The target is a nicotinamidase-related amidase.

Target sequence: MDKTALLIIDMQKDFVLQDAPWCIAGAHVTIPIIKKVLNVFREKKLPVFHIIRHYREDGSDVELPRRERFLAGTKIVVPGTEGAEVVDELAPEDGEYVVVKQRYSAFFMTELVLLLTRLGIETVVITGTQDPNCVRATAYDAISYDYKVTLISDATSSTTDEIHRQNLRDMAGIGVELMTSDQLIEDLS

Starting nanobody, numbered sequentially along the chain: QVQLQESGGGLVQAGGSLRLSCAASGSISDAVVVGWYRQAPGKLRELVAAIRSSGVTVYADSVKGRFTISRDNAKNTVYLQMNSLKAEDTAVYYCNARYQRGDRGISYWGQGTQVTVSS

This is the structural model for those sequences.
């Protein structure tokens, strides 16, 4: 209960907002659901982690499959740009953690394990985008680190509902617990 | 290239009801999500309600239990039934349809319809 942290993955303007260069069509409608969960974590003073992706403007840290698109088009999630910011509705507050990653998993070459370990966290609650990518990679790594993993099924998103459902099914198959936002909030009461 | 046309706005007393309609020029069954946003004077545009291609609905907490989104794919129309209206529901309401074109999500917006709730 008190050993639970919220992860909010990649809810950055470049991935979420209308007309954003790398907009994920299903992401925007999850904002009010994630906000509801976030408000409960804030009210209960449970740890919140905003997991954000940054790329250097020169593309030197972009993974190979994305590098051509990044360099040829609008450069996304460059530190200091508006596009790299978390959407206004979910903006980080003082005392919340911001963990920067350059790859899919929030655990890959980041401080996340250190912070979760120092806080004595046993359960991670996952929200954000996108189910087959950063959400899935993070959930799989969390399972591998022996965290209990709860994924909030109405607070994650993908490019289609079919991709959303299939990835949730696969994650549940390896021990990720699926809850709705309402179920989680009731459990935290 | 989807055109969206809202209708059904107007003036209503608090506690009353309105039904908004959004007619689309293209298929809404192909949209990832279709829904309603609103913008009050001096505020940012916010999501009110949405319905995914699967039929799953999403509501802002401020309207849950009072508003109901539905759609008629044969008519390419999405509806918002607004009951128990409050003064804070006063806003311009916009229909939105979001599509995935390859690796990019693309939105189309209507021009908006005014809803005014008087006390």

All structures and binding effects described here were predicted by computation, and none was measured.

## Variant 1

Swapping Gly105 to Pro and Ser107 to Gly in the nanobody's CDR3 made it far less likely to bind than the starting design, by the model. Gly105 had formed a backbone-to-backbone hydrogen bond with target Cys23, and Ser107 had rested against target Gln18. The variant could not be placed reliably on the target. Proline lacks an amide hydrogen and restricts the backbone, which may have disrupted the pairing with Cys23.

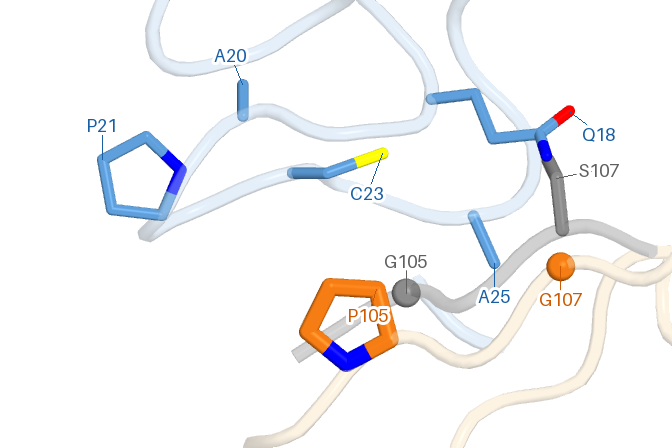
Gly105 to Pro and Ser107 to Gly near target Gln18 and Cys23, with old side chains gray, new ones orange and target residues blue. In every panel, a dashed line is a polar contact in that particular model; the text counts only contacts that most of the models share.

## Variant 2

With Ser54 to Thr in CDR2 and Arg98 to Glu in CDR3, predicted binding was greatly improved. Arg98 had hydrogen-bonded to the target backbone at Val16 and Ala25. Glu98 instead lay against target Gln18 and hydrogen-bonded to His28 and the Gly26 backbone, suggesting that this site suited a shorter side chain that accepts hydrogen bonds. Thr54, with its extra methyl group, gave up serine's hydrogen bonds to target Asp161 but packed against both Asp161 and His164. This became the best design so far.

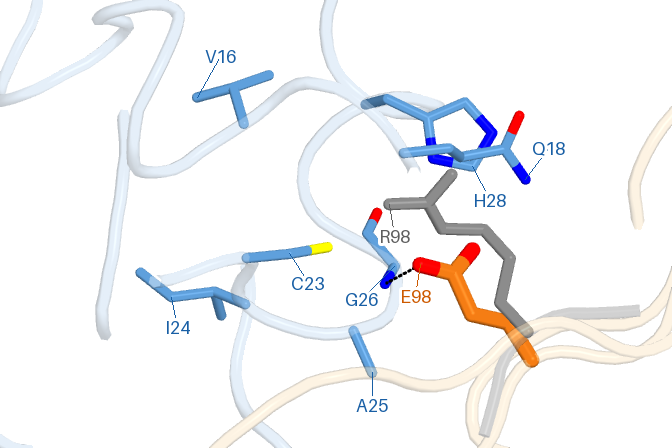
Arg98 to Glu beside target Val16, Gln18, Ala25, Gly26 and His28.

## Variant 3

Asp103 to Ile and Gly105 to Glu, both in CDR3, were predicted to destabilize the complex severely. Asp103 had formed a salt bridge and a backbone hydrogen bond with target Arg69, while Gly105 had paired with target Cys23. No dependable binding geometry emerged. Isoleucine cannot balance arginine's charge, and glutamate may have crowded the close backbone pairing.

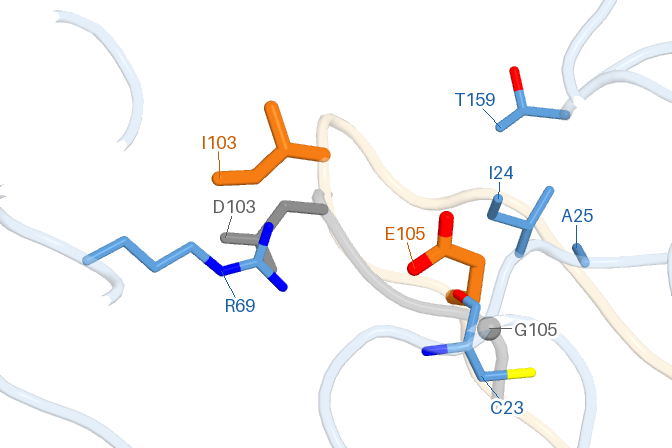
Asp103 to Ile and Gly105 to Glu near target Cys23 and Arg69.

## Variant 4

The CDR2 swaps Arg52 to Met and Ser53 to Gly left predicted binding essentially unchanged. Met52 preserved arginine's packing against target Val29 but not its hydrogen bond to the Thr156 backbone, and Gly53 lost serine's bond to the target's Asp161 backbone. Nanobody Val58 gained contact with Val29. Either those bonds mattered little or the added nonpolar contact compensated. Variant 2 remained the best design so far.

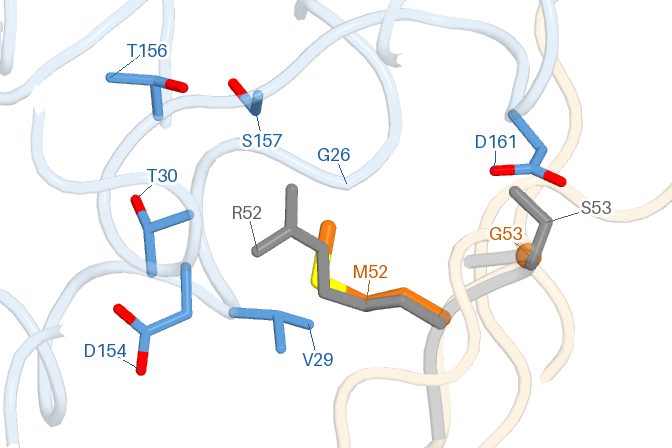
Arg52 to Met and Ser53 to Gly near target Val29, Thr156 and Asp161.

## Variant 5

Predicted binding was reduced when CDR3 carried Asp103 to Ser and Ser107 to Val. Ser103 still hydrogen-bonded to target Arg69 but could not form the salt bridge. Val107 touched target Gln18 without the hydrogen bond that serine made in variant 2, and nanobody Asn96 also lost its bond to Gln18. Weaker polar pairing at either site could account for the decline.

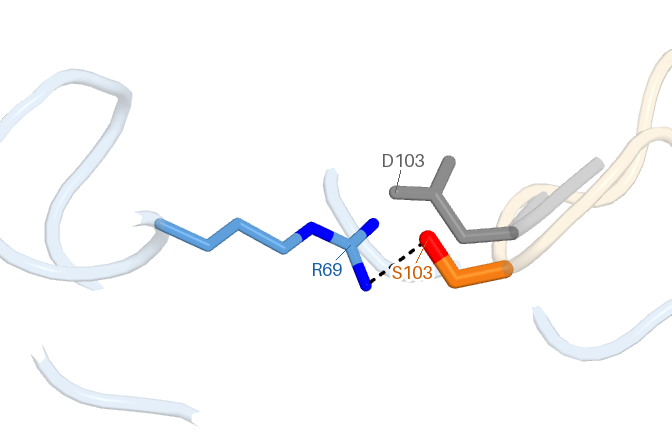
Asp103 to Ser beside target Arg69.

## Variant 6

A variant combining Gly105 to Asp with Ser107 to Val was much less likely to bind, by the model. Its position on the target was uncertain, leaving no evidence for the former hydrogen bonds to target Cys23 and Gln18. Val107 had been compatible with a defined complex in variant 5, so suspicion fell mainly on the side chain added at position 105.

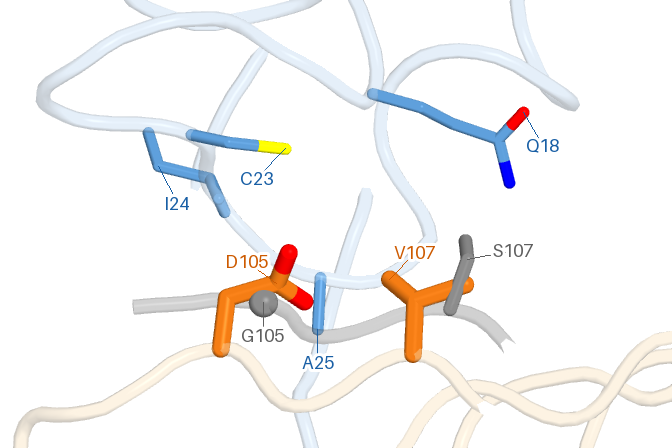
Gly105 to Asp and Ser107 to Val near target Gln18 and Cys23.

## Variant 7

Arg52 to Thr together with Ser53 to Lys was predicted to destabilize the complex. Both new residues only grazed target Asp161, and the old hydrogen bonds to the target's Thr156 and Asp161 backbones disappeared. Unlike in variant 4, position 52 also lost contact with target Val29, as did nanobody Ala50. Threonine was probably too short to cover this hydrophobic helix residue.

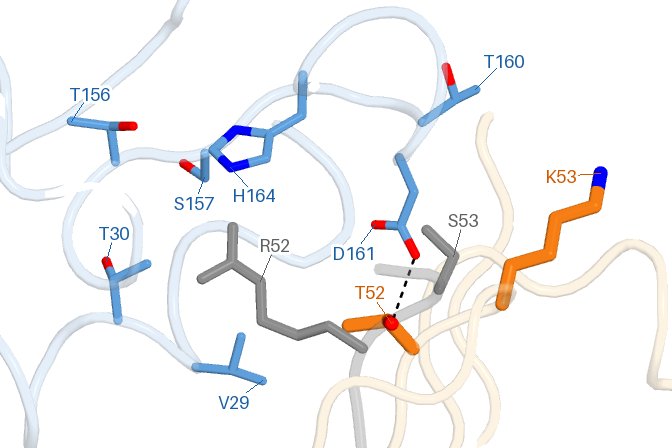
Arg52 to Thr and Ser53 to Lys near target Val29, Thr156 and Asp161.

## Variant 8

Predicted binding was sharply reduced by Ser53 to Tyr in CDR2 and Ser107 to Leu in CDR3. Tyr53 exchanged serine's bond to the target's Asp161 backbone for one to the Ser158 backbone, and spread across target residues 158 to 161 and His164. However, neighboring Thr54 lost its packing against Asp161, and Leu107 met target Gln18 without a hydrogen bond. The ring may have been too bulky despite its broader contact, although its effect could not be separated from leucine's.

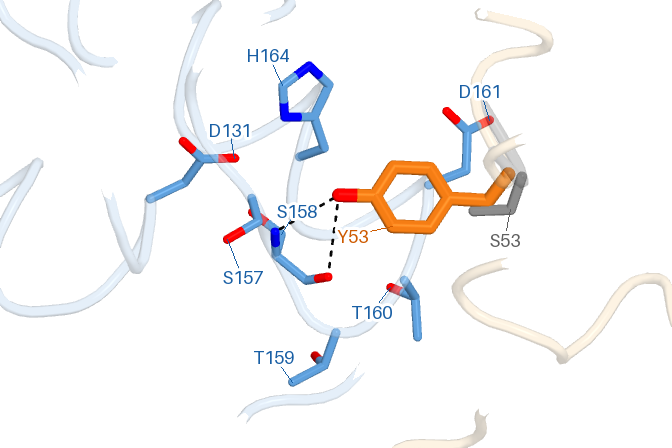
Ser53 to Tyr beside target Ser158, Thr159, Thr160, Asp161 and His164.

## Variant 9

Val33 to Phe in CDR1, with Arg52 to Lys and Thr54 to Ile in CDR2, made the nanobody far less likely to bind, by the model. Phe33 added target His28 to valine's contacts with Gly26 and Val29, while nanobody Glu98 lost its bond to His28. Lys52 left target Val29 for Asp161, and Ile54 stayed against Asp161 but no longer reached His164. Nanobody Val58 also lost target Pro32. The larger side chains may have disturbed the fit along the target helices.

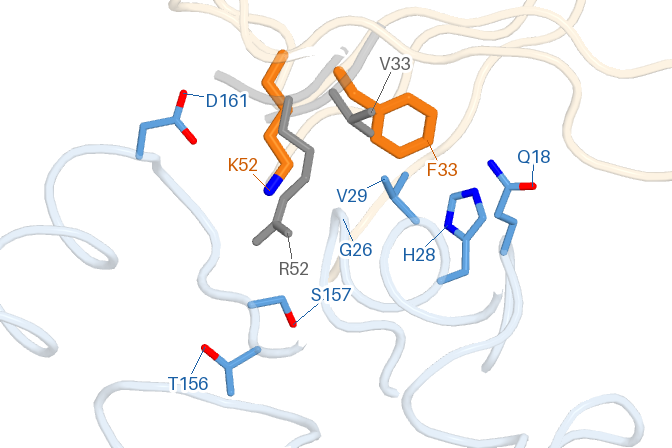
Val33 to Phe and Arg52 to Lys near target Gly26, His28, Val29 and Asp161.

## Variant 10

Trimming CDR2 with Thr54 to Ala and Val58 to Ala reduced predicted binding. Ala54 gained a backbone hydrogen bond to target Asp161 but lost contact with His164. Ala58 still met target Ile33 but no longer Pro32. Both side chains were probably too small to fill the space against these helices.

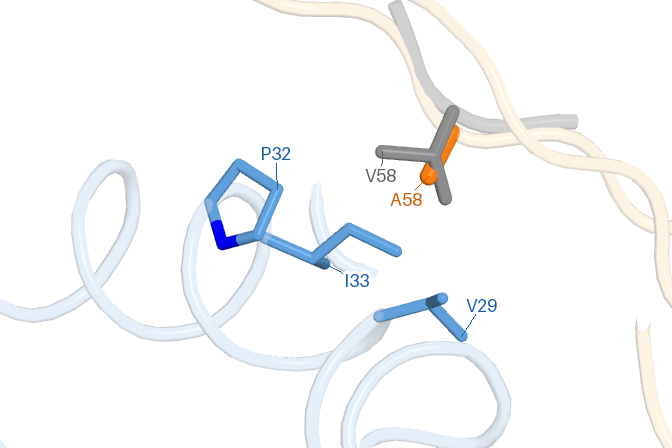
Val58 to Ala beside target Val29, Pro32 and Ile33.

## Variant 11

Arg52 to Met, Ser53 to Gly and the reversion of Glu98 to Arg were predicted to destabilize the complex strongly. The model found no reliable arrangement to replace the one in which Glu98 met target Gln18, Gly26 and His28. Because variant 4 had carried the same CDR2 swaps without penalty, the loss could be assigned to Arg98 in this background. Its length or positive charge presumably suited the site poorly.

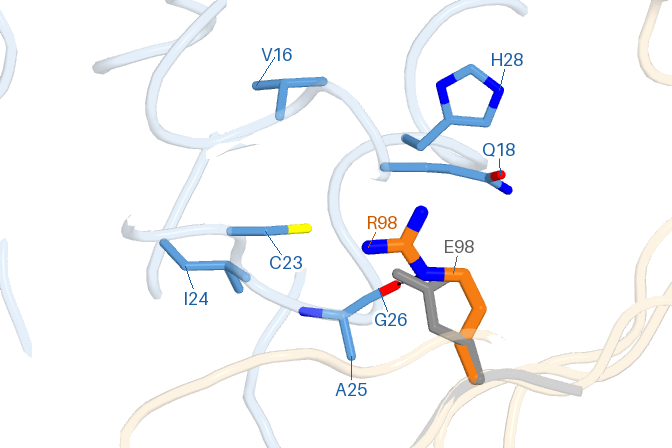
Glu98 to Arg near target Gln18, Gly26 and His28.

## Variant 12

Predicted binding was about the same after Ser53 to Gly and Glu98 to Gln. Gly53 again lacked the bond to the target's Asp161 backbone. Gln98 kept the hydrogen bond to the target's Gly26 backbone, lost the one to His28, and leaned on Ala25 instead of Gln18. Glutamine matches glutamate in size and also accepts hydrogen bonds, so a negative charge appeared unnecessary. Variant 2 was retained.

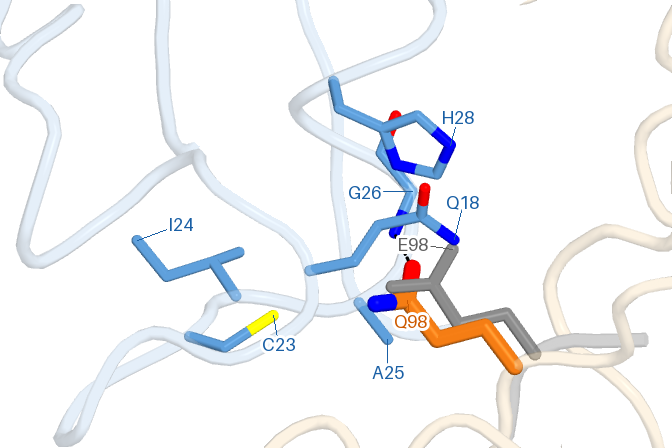
Glu98 to Gln beside target Gln18, Ala25, Gly26 and His28.

## Variant 13

The combination of Thr54 to Pro, Gly105 to Ser and Ser107 to Gly greatly reduced predicted binding. Pro54 lost target His164 and scarcely reached Asp161, and Gly107 no longer bonded to target Gln18. Ser105 sat against target Cys23 and Ala25 without glycine's backbone pairing, while nanobody Gln100 lost its bond to the Ala25 backbone. Even a small side chain at 105 may have displaced CDR3, though all three swaps removed interactions.

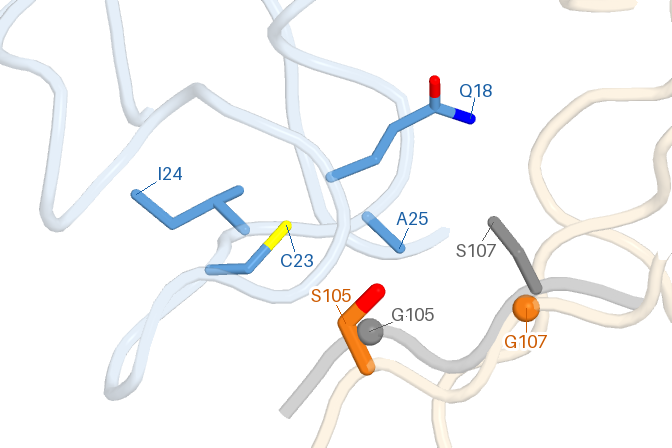
Gly105 to Ser and Ser107 to Gly near target Gln18, Cys23 and Ala25.

## Variant 14

Asp30 to Asn in CDR1 and Arg52 to Met in CDR2 were predicted to stabilize the complex. Neither residue at position 30 made persistent contact with the target. As in variant 4, Met52 lost the bond to the target's Thr156 backbone but kept its packing against Val29, now joined by nanobody Val58. This time Ser53 was preserved. Nonpolar cover of Val29 may have helped, but the contacts did not fully explain the gain. This became the best design so far.

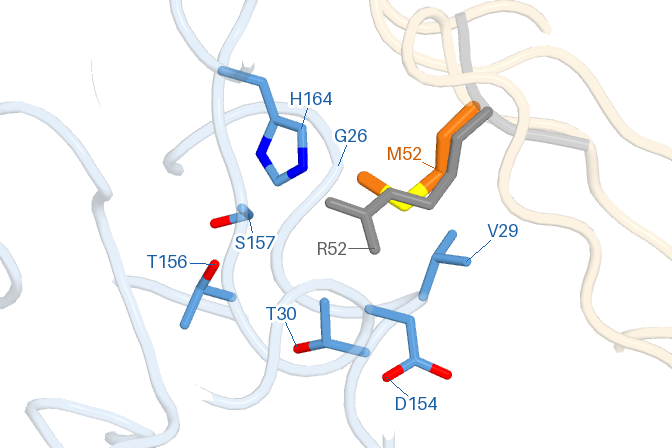
Arg52 to Met beside target Val29 and Thr156.

## Variant 15

With Met52 to Gln and Val56 to Ile in CDR2, plus Tyr99 to Trp in CDR3, the nanobody was more likely to bind than variant 14, by the model. Each new residue kept its predecessor's target partner: Gln52 lay against Val29, Ile56 against Asp154, and Trp99 only brushed Ala25. Nanobody Tyr37 regained a hydrogen bond to target His28 as Glu98 lost its own. The longer isoleucine may have fitted more snugly, but the contacts singled out no cause. All three swaps were carried forward in the best design so far.

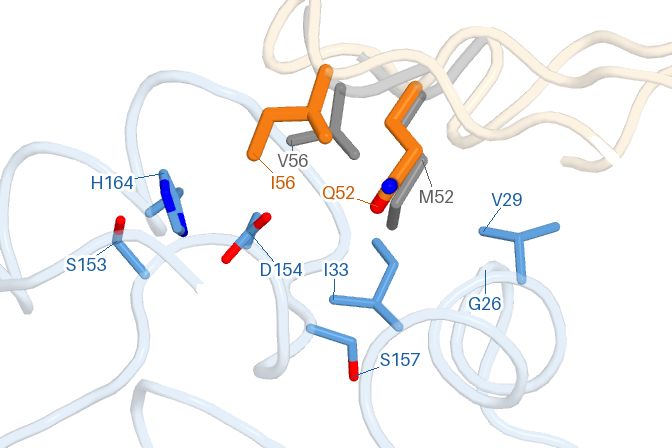
Met52 to Gln and Val56 to Ile near target Val29 and Asp154.

## Variant 16

Ser53 to Gly, Asp103 to Gly and Ser107 to Gly together caused a large drop in predicted binding. Gly103 retained the backbone hydrogen bond to target Arg69 but lost the salt bridge and packing. Gly53 lost the bond to the target's Asp161 backbone, and Gly107 gave up an already faint contact with target Gln18. Since Gly53 had been tolerated in variants 4 and 12, the missing charge pair and a more flexible CDR3 were the likelier causes.

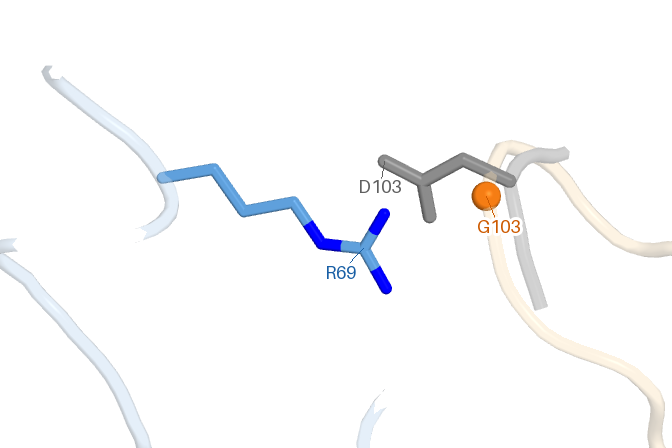
Asp103 to Gly beside target Arg69.

## What the predictions favor

Variant 15 was the best design overall, with a confidently modelled interface and greatly improved predicted binding over the start. It carried Asn30, Gln52, Thr54, Ile56, Glu98 and Trp99.

Final nanobody: QVQLQESGGGLVQAGGSLRLSCAASGSISNAVVVGWYRQAPGKLRELVAAIQSTGITVYADSVKGRFTISRDNAKNTVYLQMNSLKAEDTAVYYCNAEWQRGDRGISYWGQGTQVTVSS

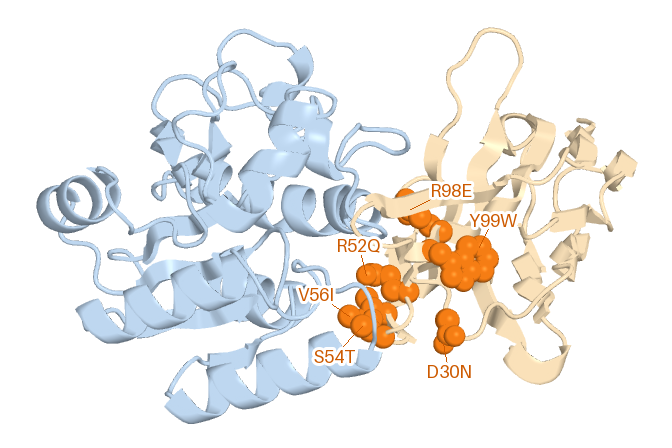
The final complex, with the target pale blue, the nanobody pale orange and side chains that differ from the start as orange spheres.

In CDR3, the predictions favor glutamate or glutamine at 98 to bond with the target's Gly26 backbone, Asp103 to pair with target Arg69, and Gly105 to meet the Cys23 backbone. Nanobody Val32 and Gln100, never swapped, cover target Ala25 and Thr159, while framework Tyr37 bonds to target His28.

Against the target's helices, they favor medium-sized side chains: Val33 and a long, uncharged glutamine or methionine at 52 over target Val29, Val58 over Pro32 and Ile33, and Thr54 against His164. Position 53 appears best kept small, with Ile56 nearby resting on target Asp154.

The predictions argue most directly against arginine at 98. They also disfavor any tested side chain at 105, loss of the charge at 103, replacement of Ser107, bulk at 33 or 53, and trimming at 54 or 58, although each of these swaps was only tried alongside others.